# Fitting a minibinder to a bacteriocin surface

An arginine, set between a threonine and a tryptophan in a target loop, offers a binder both a positive charge and a long aliphatic stem. The target is a bacteriocin from an Oscillospiraceae bacterium, possibly just one domain, and the binder is a helical protein of 93 residues. All structures and binding changes here are computed, and none is measured.

Target: MKKQFVKGILAATLAFATVLSVPQGSFLGAKSDNTIIAYAACSHNYRHYGTWTRWSVVRYLGPEKYQTETIGGKRYRCYYRYALLKRLYCSTCVNCGYQDTAHPLNSETKKDWVLISKKRI

Starting binder: GARELERYLDRFRRGDRRQHQRLMRRLIDELLRRRYSLRAVRRFLRRAYRRGVRLFVNMLEQNLVERYRASRGRDAARLRDLAFVAYDVLAQN

Co-folded model of the target and the binder:
């Protein structure tokens, strides 16, 4: 392929394969510093703080394609699909990092290539 | 090696969004300047993830990708490799 669909692995959007029709409180690791605090145990403090969720796949728009790339001195075959992507801007707990995806403040969509998998060769 | 990076994680937990953005910039500048091995960075990020500060790893990955896309050459390979390490930590969990 003379013209690459992506300029290396990072020109593609690094997204999680998740259906966005439901709230997604599991995007964040949810645990603070020196203690493990479950989301339900935290008295969330938002401090007018908001963050974007990661991009998630709404649906795939085309077939899988691949290209070979060198990352960290190792060669990989990287597989991509073109997809409709969405992310949410949410109030975010400054203590545990919980994102309130049930009440998003904003959202954004785009179409882009998404890394599906990679295999070291 | 990566013990020096722990101060960034500690400050992240105490900061607000403006402090987080500044902290990401300073952390990336240090990662570019100090030449930590990819293995050391991976260990540090896995530790941060396990301690429940996934937002830290998520924001770092996003900022590394943005810096890579804006890069003009000399740091591009390092930024790519660092961003991929952060992505791997996120994707494996």
């Amino acid at each position: 392929m003379k013209k690459q669909f992506v300029k290396g692995i990072l020109a593609a959007t690094l997204a999680f394969a998740t259906v966005l029709s439901v709230p997604q409180g599991s995007f964040l690791g949810a645990k603070s510093d020196n203690t493990i605090i479950a989301y339900a145990a935290c008295s969330h403090n938002y401090r007018h703080y908001g963050t974007w969720t990661r991009w998630s796949v709404v649906r795939y728009l085309g077939p899988e394609k691949y290209q070979t790339e060198t990352i960290g001195g190792k060669r990989y075959r990287c597989y991509y699909r073109y997809a409709l992507l969405k992310r949410l801007y949410c109030s975010t707990c400054v203590n545990c990092g919980y994102q309130d995806t049930a009440h998003p403040l904003n959202s954004e969509t785009k179409k882009d290539w998404v890394l599906i998998s990679k295999k070291r060769i | 090696g990566a013990r020096e990076l722990e101060r960034y994680l500690d400050r992240f937990r105490r900061g607000d969004r403006r402090q987080h953005q500044r902290l990401m910039r300073r952390l990336i500048d240090e990662l570019l300047r100090r030449r930590y091995s990819l293995r050391a960075v991976r260990r540090f990020l896995r530790r941060a993830y396990r301690r429940g500060v996934r937002l830290f790893v998520n924001m770092l990955e996003q900022n590394l990708v943005e810096r890579y896309r804006a890069s003009r050459g000399r740091d591009a390979a390092r930024l790519r490799d660092l961003a991929f390490v952060a992505y791997d930590v996120l994707a494996q969990n």

That arginine is target R54, initially met by binder N58, E61 and L90. Binder helix 2 lies against target Y49, while helices 4 and 5 also reach target L10, I71, L115 and K118. Below, changed positions belong to the binder and their contact partners to the target.

## Around target Y49 and the flanking helices

The first step changes R to E at position 17, H to D at 20 and A to E at 91. R17 and H20 lie against Y49, H20 with a hydrogen bond, and A91 grazes F16. This binder is predicted to far outperform the start and becomes the best design so far. E17 hydrogen-bonds to Y89, D20 retains the Y49 contacts, and E91 forms a salt bridge with R54. The pose shifts, bringing binder R13 onto Y49 and V94. Acids plausibly suit this basic target, though the three changes cannot be separated.

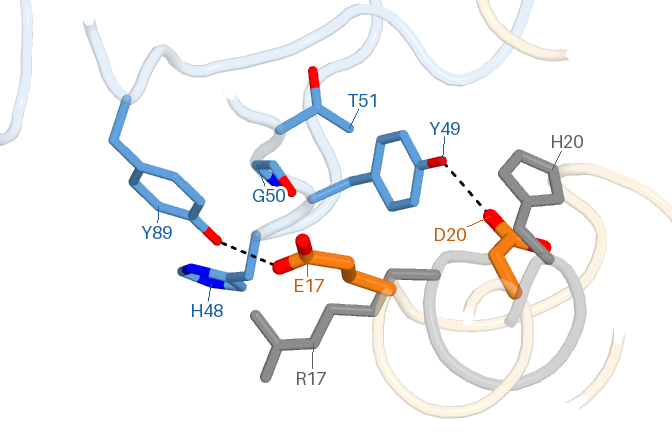
R to E at 17 and H to D at 20 near target Y49 and Y89, with old side chains gray, new ones orange and target residues blue. Here and below, any dashes link polar atoms that lie close in one sampled model; the text counts only contacts that most of the models share.

Next come Y to D at position 68 and S to F at 71. Y68 rests on L10 and hydrogen-bonds to the K7 backbone, while S71 has no steady partner. Essentially no effect on affinity is expected, and the pair is not kept. D68 holds only L10 and F71 finds nothing, so the lost hydrogen bond seems dispensable.

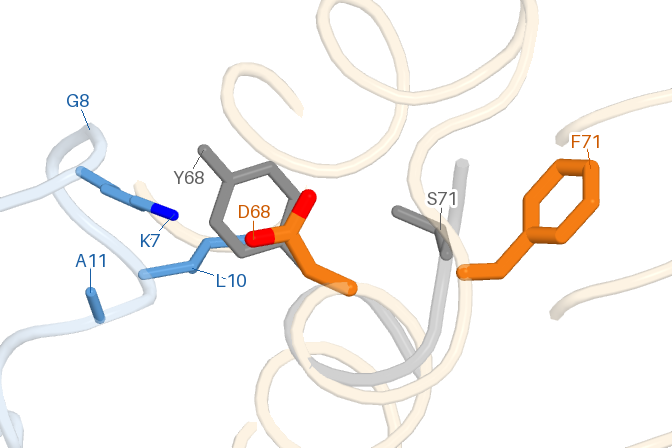
Y to D at 68 and S to F at 71, with target K7 and L10.

F to V at position 12 alters a loop residue that only brushes Y49. Predicted binding is weaker. V12 makes no lasting contact, the pose moves, and binder R13 leaves Y49 and V94. The phenylalanine may help position its neighbor.

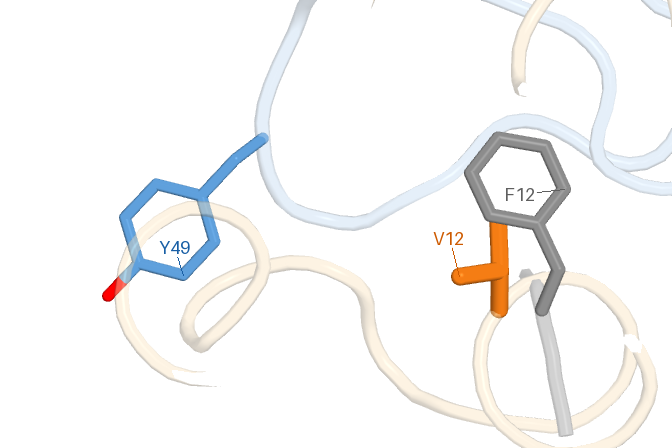
F to V at 12, beside target Y49.

In the same loop, D to E at position 16 lengthens another residue at the fringe of Y49. The variant underperforms the best design so far in the prediction. E16 still skims Y49, but binder R13 again loses its hold, suggesting a loop sensitive to even one extra methylene.

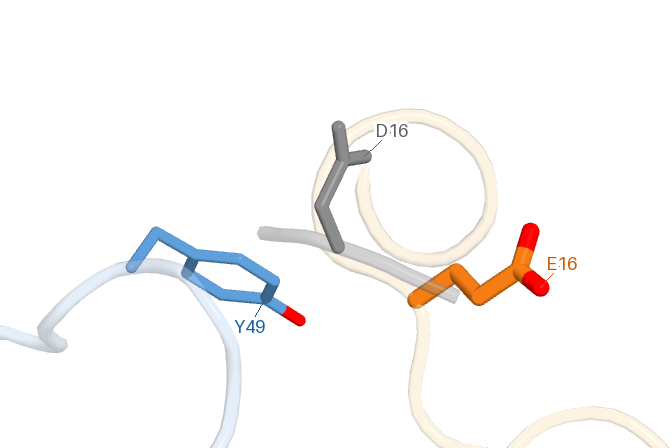
D to E at 16, beside target Y49.

The next step combines Y to M at position 68, R to T at 80 and F to Y at 84. Y68 touches K7 and L10; R80 touches I9, L10 and the T70 backbone; F84 touches I9, I71 and K118. The computed effect is detrimental. Y84 adds L14 and L115, but M68 and T80 lose their hydrogen bonds, as does binder R13 with V94. The extra packing may not repay those losses.

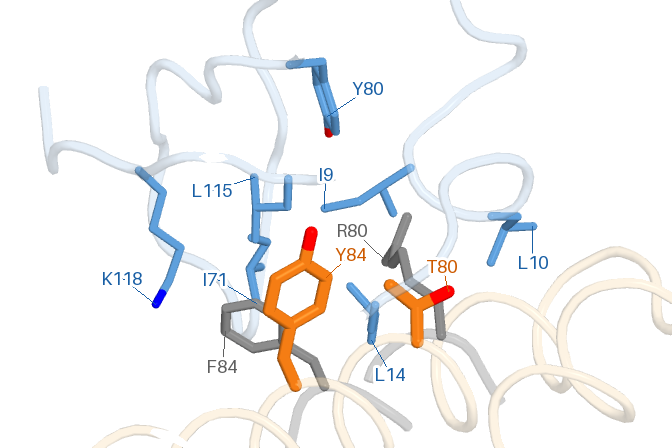
F to Y at 84 and R to T at 80, with target I9, L10, I71 and K118.

F to L at position 12 again replaces the ring that skirts Y49. Modelled binding weakens. L12 grazes R47 in a shifted pose, where binder D20 trades its Y49 hydrogen bond for an R47 salt bridge and binder R13 loses its packing. Neither aliphatic replacement seems to support the loop as phenylalanine does.

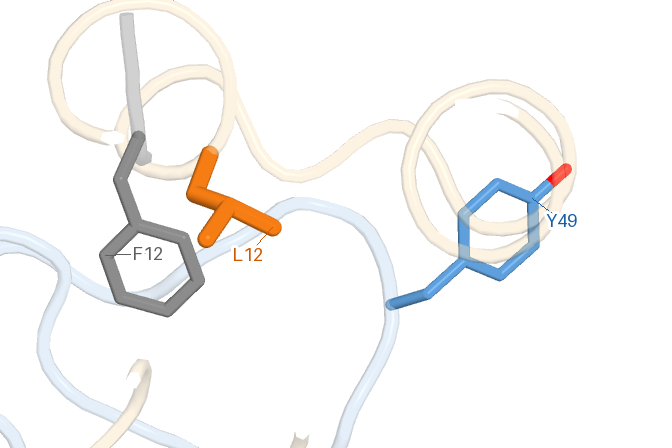
F to L at 12, near target Y49.

E to R at position 17 comes with N to F at 58. E17 hydrogen-bonds to Y89, and N58 lies against D33 and R54. This binder is predicted to fall behind the best design so far. F58 keeps only R54. In a new pose, R17 engages Y49, V94, N95 and G97 as binder R13 lets go, so the two arginines may compete for one site.

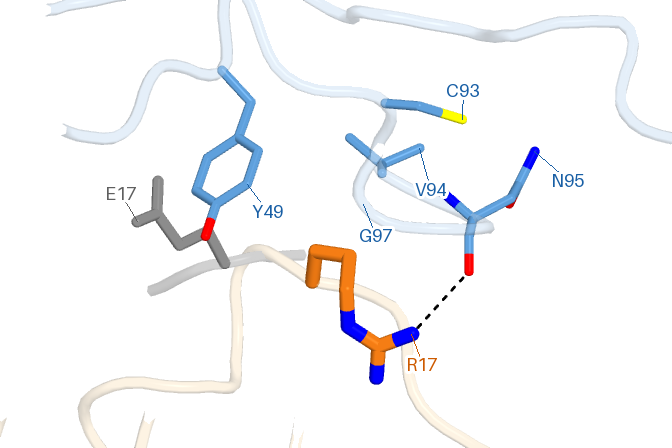
E to R at 17, with the old binder laid onto the new pose near target Y49, V94 and N95.

Then come R to A at position 13 and Y to H at 68. R13 lies on Y49, V94 and C96 and hydrogen-bonds to the backbone from V94 to C96; Y68 meets K7 and L10. The expected effect on affinity is unfavorable. A13 hardly reaches R47 and V94, and H68 retains only L10. Losing the guanidinium's bonds is the likelier cause, since position 68 tolerated aspartate.

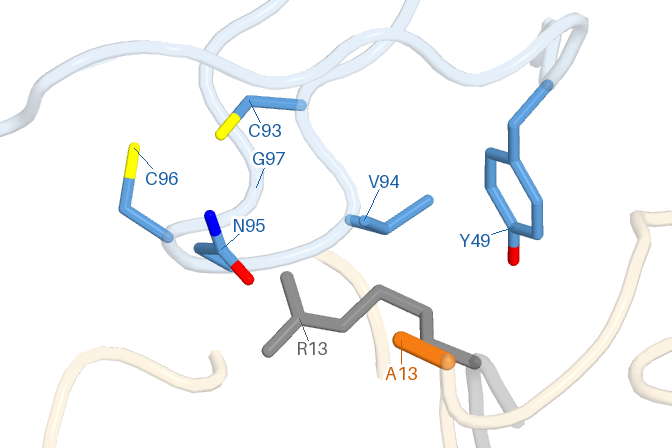
R to A at 13, with target Y49, V94, N95 and C96.

L to A at position 55 trims a side chain resting on T51. Binding is predicted to be weaker. A55 has no stable contact and binder R13 loses its V94 hydrogen bond; a methyl group is probably too short here.

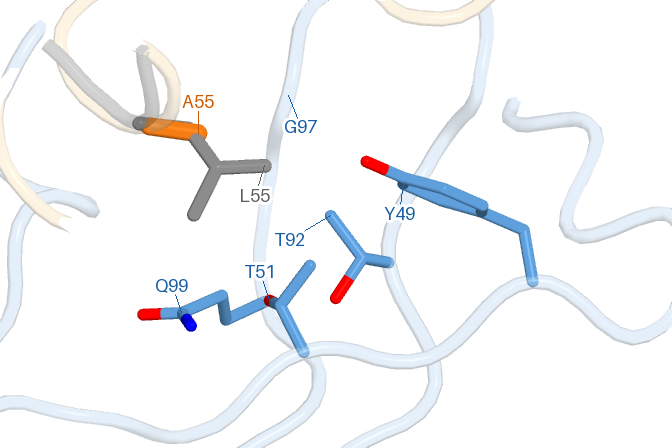
L to A at 55, with target Y49 and T51.

## The rim near target G72

A to V at position 2 accompanies L to D at 38. A2 has no steady partner, and L38 only skims G72. This binder outperforms the best design so far in the model and replaces it. The new side chains make no additional contacts, and a few packing contacts elsewhere disappear, so the interface does not explain the gain.

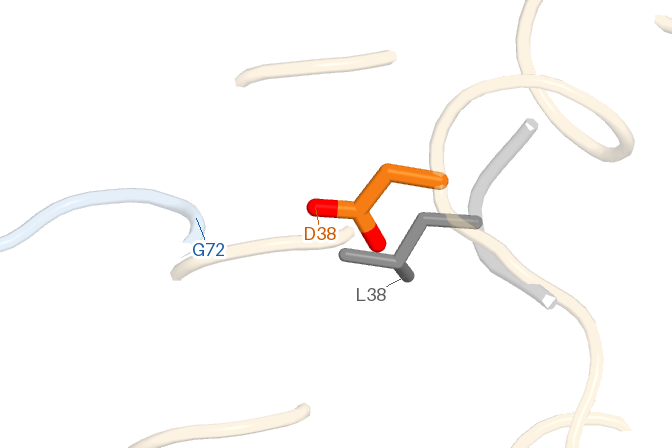
L to D at 38, near target G72.

## Around target R54, F16 and Y89

The next step makes E to S at position 17 and E to Y at 91, replacing the partners of Y89 and R54 respectively. The predicted effect is strongly detrimental. S17 moves to Y49 and the G50 backbone, while Y91 lies against F16 and R54 and hydrogen-bonds to the latter. These neutral contacts apparently cannot replace those of the two carboxylates.

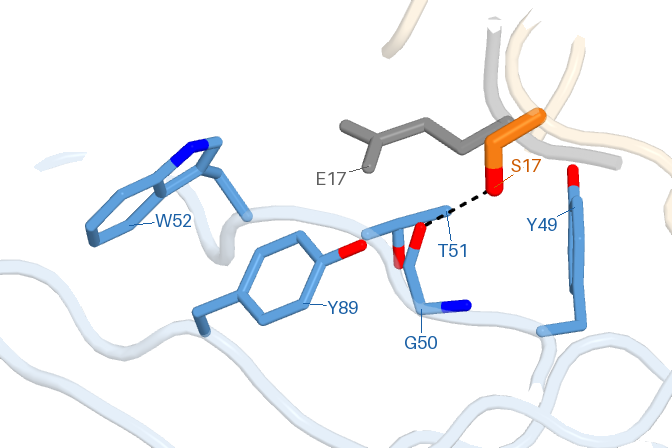
E to S at 17, with target Y49, G50 and Y89.

A to I at position 83 is paired with E to K at 91. A83 sits on F16, and E91 bridges to R54. Computed binding is much weaker. Neither new residue holds a contact. Lysine is presumably repelled by R54, although the bulkier isoleucine may contribute.

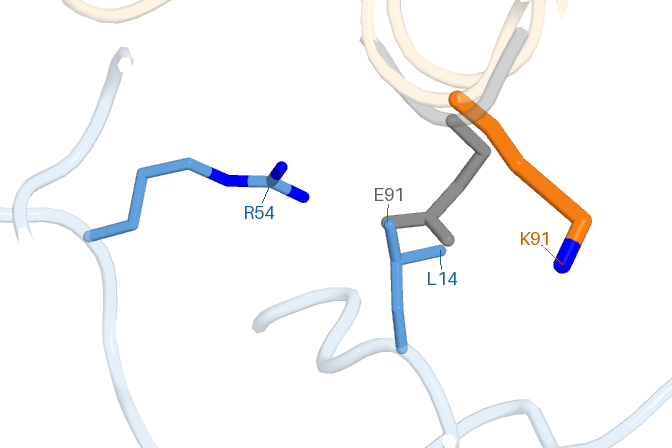
E to K at 91, with target L14 and R54.

R to V at position 13 comes with Y to M at 87. R13 holds Y49, V94 and N95, while Y87 covers F16 and L115. This binder is predicted to trail the best design so far by a wide margin. V13 loses contact, M87 just reaches L10, and the shifted pose breaks binder E91's salt bridge. Removing two widely separated supports probably unseats the binder.

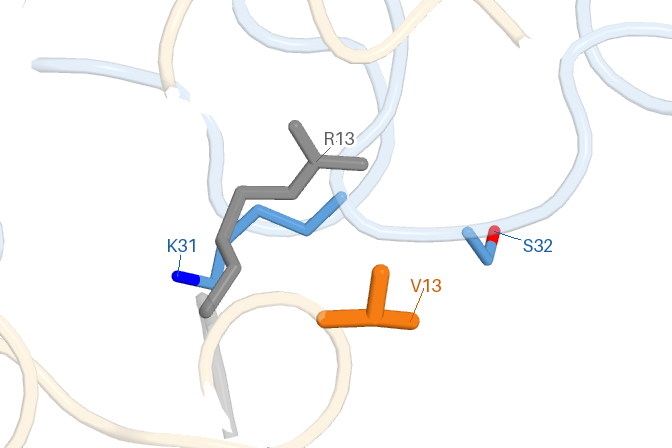
R to V at 13, with the old binder laid onto the new pose near target K31 and S32.

N to I at position 58 replaces a residue that lies against R54 and hydrogen-bonds to the W52 backbone. The modelled effect is beneficial, and the change is carried forward. I58 keeps the R54 packing without the hydrogen bond, while binder L55 moves from G97 and Q99 to Y49 and T51. Isoleucine may suit the arginine's stem; the earlier phenylalanine was never tested alone.

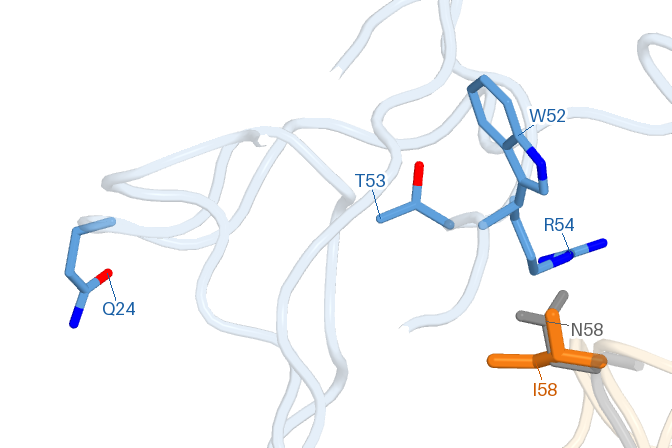
N to I at 58, with target W52, T53 and R54.

N to Y at position 93 changes the terminal residue, which grazes K31. Predicted binding is about the same, so asparagine stays. Y93 is equally peripheral, which probably explains the indifference.

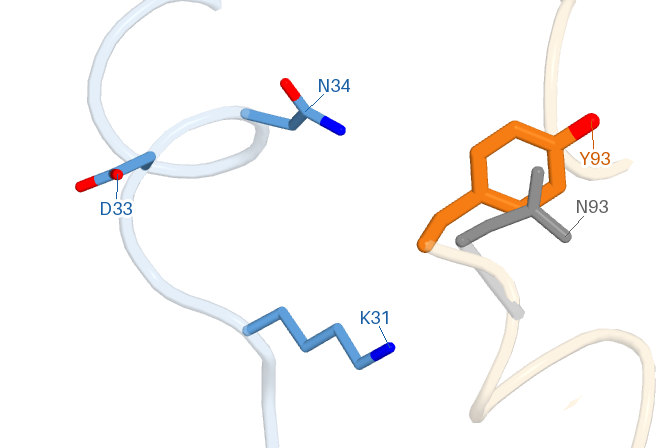
N to Y at 93, near target K31.

A to W at position 83 enlarges the side chain sitting on F16. This binder underperforms the best design so far in the prediction. W83 contacts T13, L14 and L115 instead, and binder E61 loses its R54 salt bridge. As with isoleucine, bulk seems to disrupt the fit against F16.

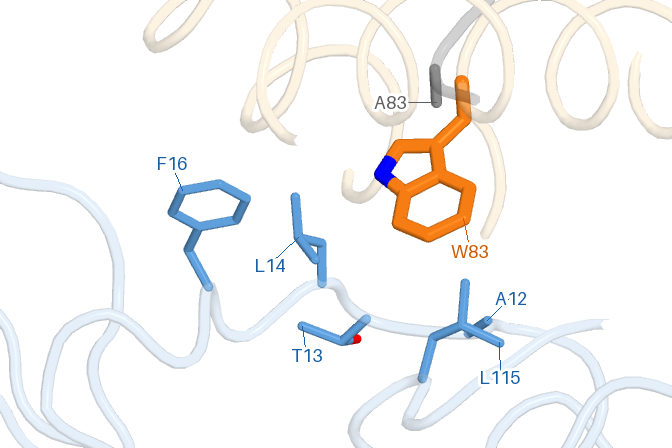
A to W at 83, with target T13, L14, F16 and L115.

E to F at position 91 replaces a salt-bridge partner of R54. The expected effect on affinity is severely detrimental. F91 still lies against R54, and binder E17 loses its Y89 packing. This lone change, consistent with the tyrosine and lysine variants, suggests that negative charge is what matters here.

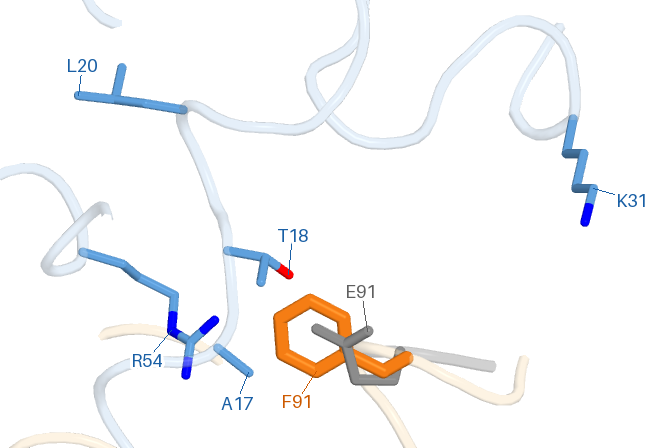
E to F at 91, with target K31 and R54.

## What the target wants

The best design overall carries V2, E17, D20, D38, I58 and E91. It is predicted to bind far better than the start, with a confidently modelled interface.

Final binder: GVRELERYLDRFRRGDERQDQRLMRRLIDELLRRRYSDRAVRRFLRRAYRRGVRLFVIMLEQNLVERYRASRGRDAARLRDLAFVAYDVLEQN

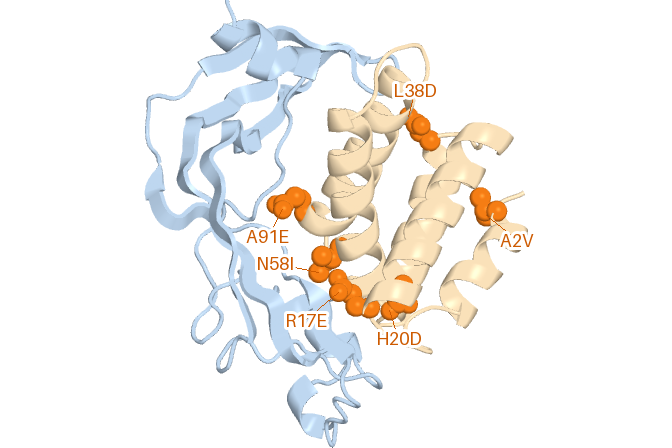
The final complex, with the target pale blue, the binder pale orange and side chains that differ from the start as orange spheres.

The predictions favor surrounding target R54 with both charge and hydrocarbon: glutamate at binder position 91, supported by E61, and I58 and L90 alongside. Around target Y49, they favor binder R13 reaching the V94 and N95 backbone, with F12 and D16 preserved, leucine at 55, and acids at 17 and 20, though those acids were never tested singly.

Against target F16, the models prefer small A83, with aromatic F84 and Y87 extending to target L115. Binder R69, R80 and D88 pair with target D112, E69 and K118 respectively, but their individual worth is unknown. Binder positions 68, 71 and 93 appear more tolerant. The predictions disfavor losing the charge at 91, adding bulk at 83, shortening 13 or 55, and disturbing the loop that presents binder R13.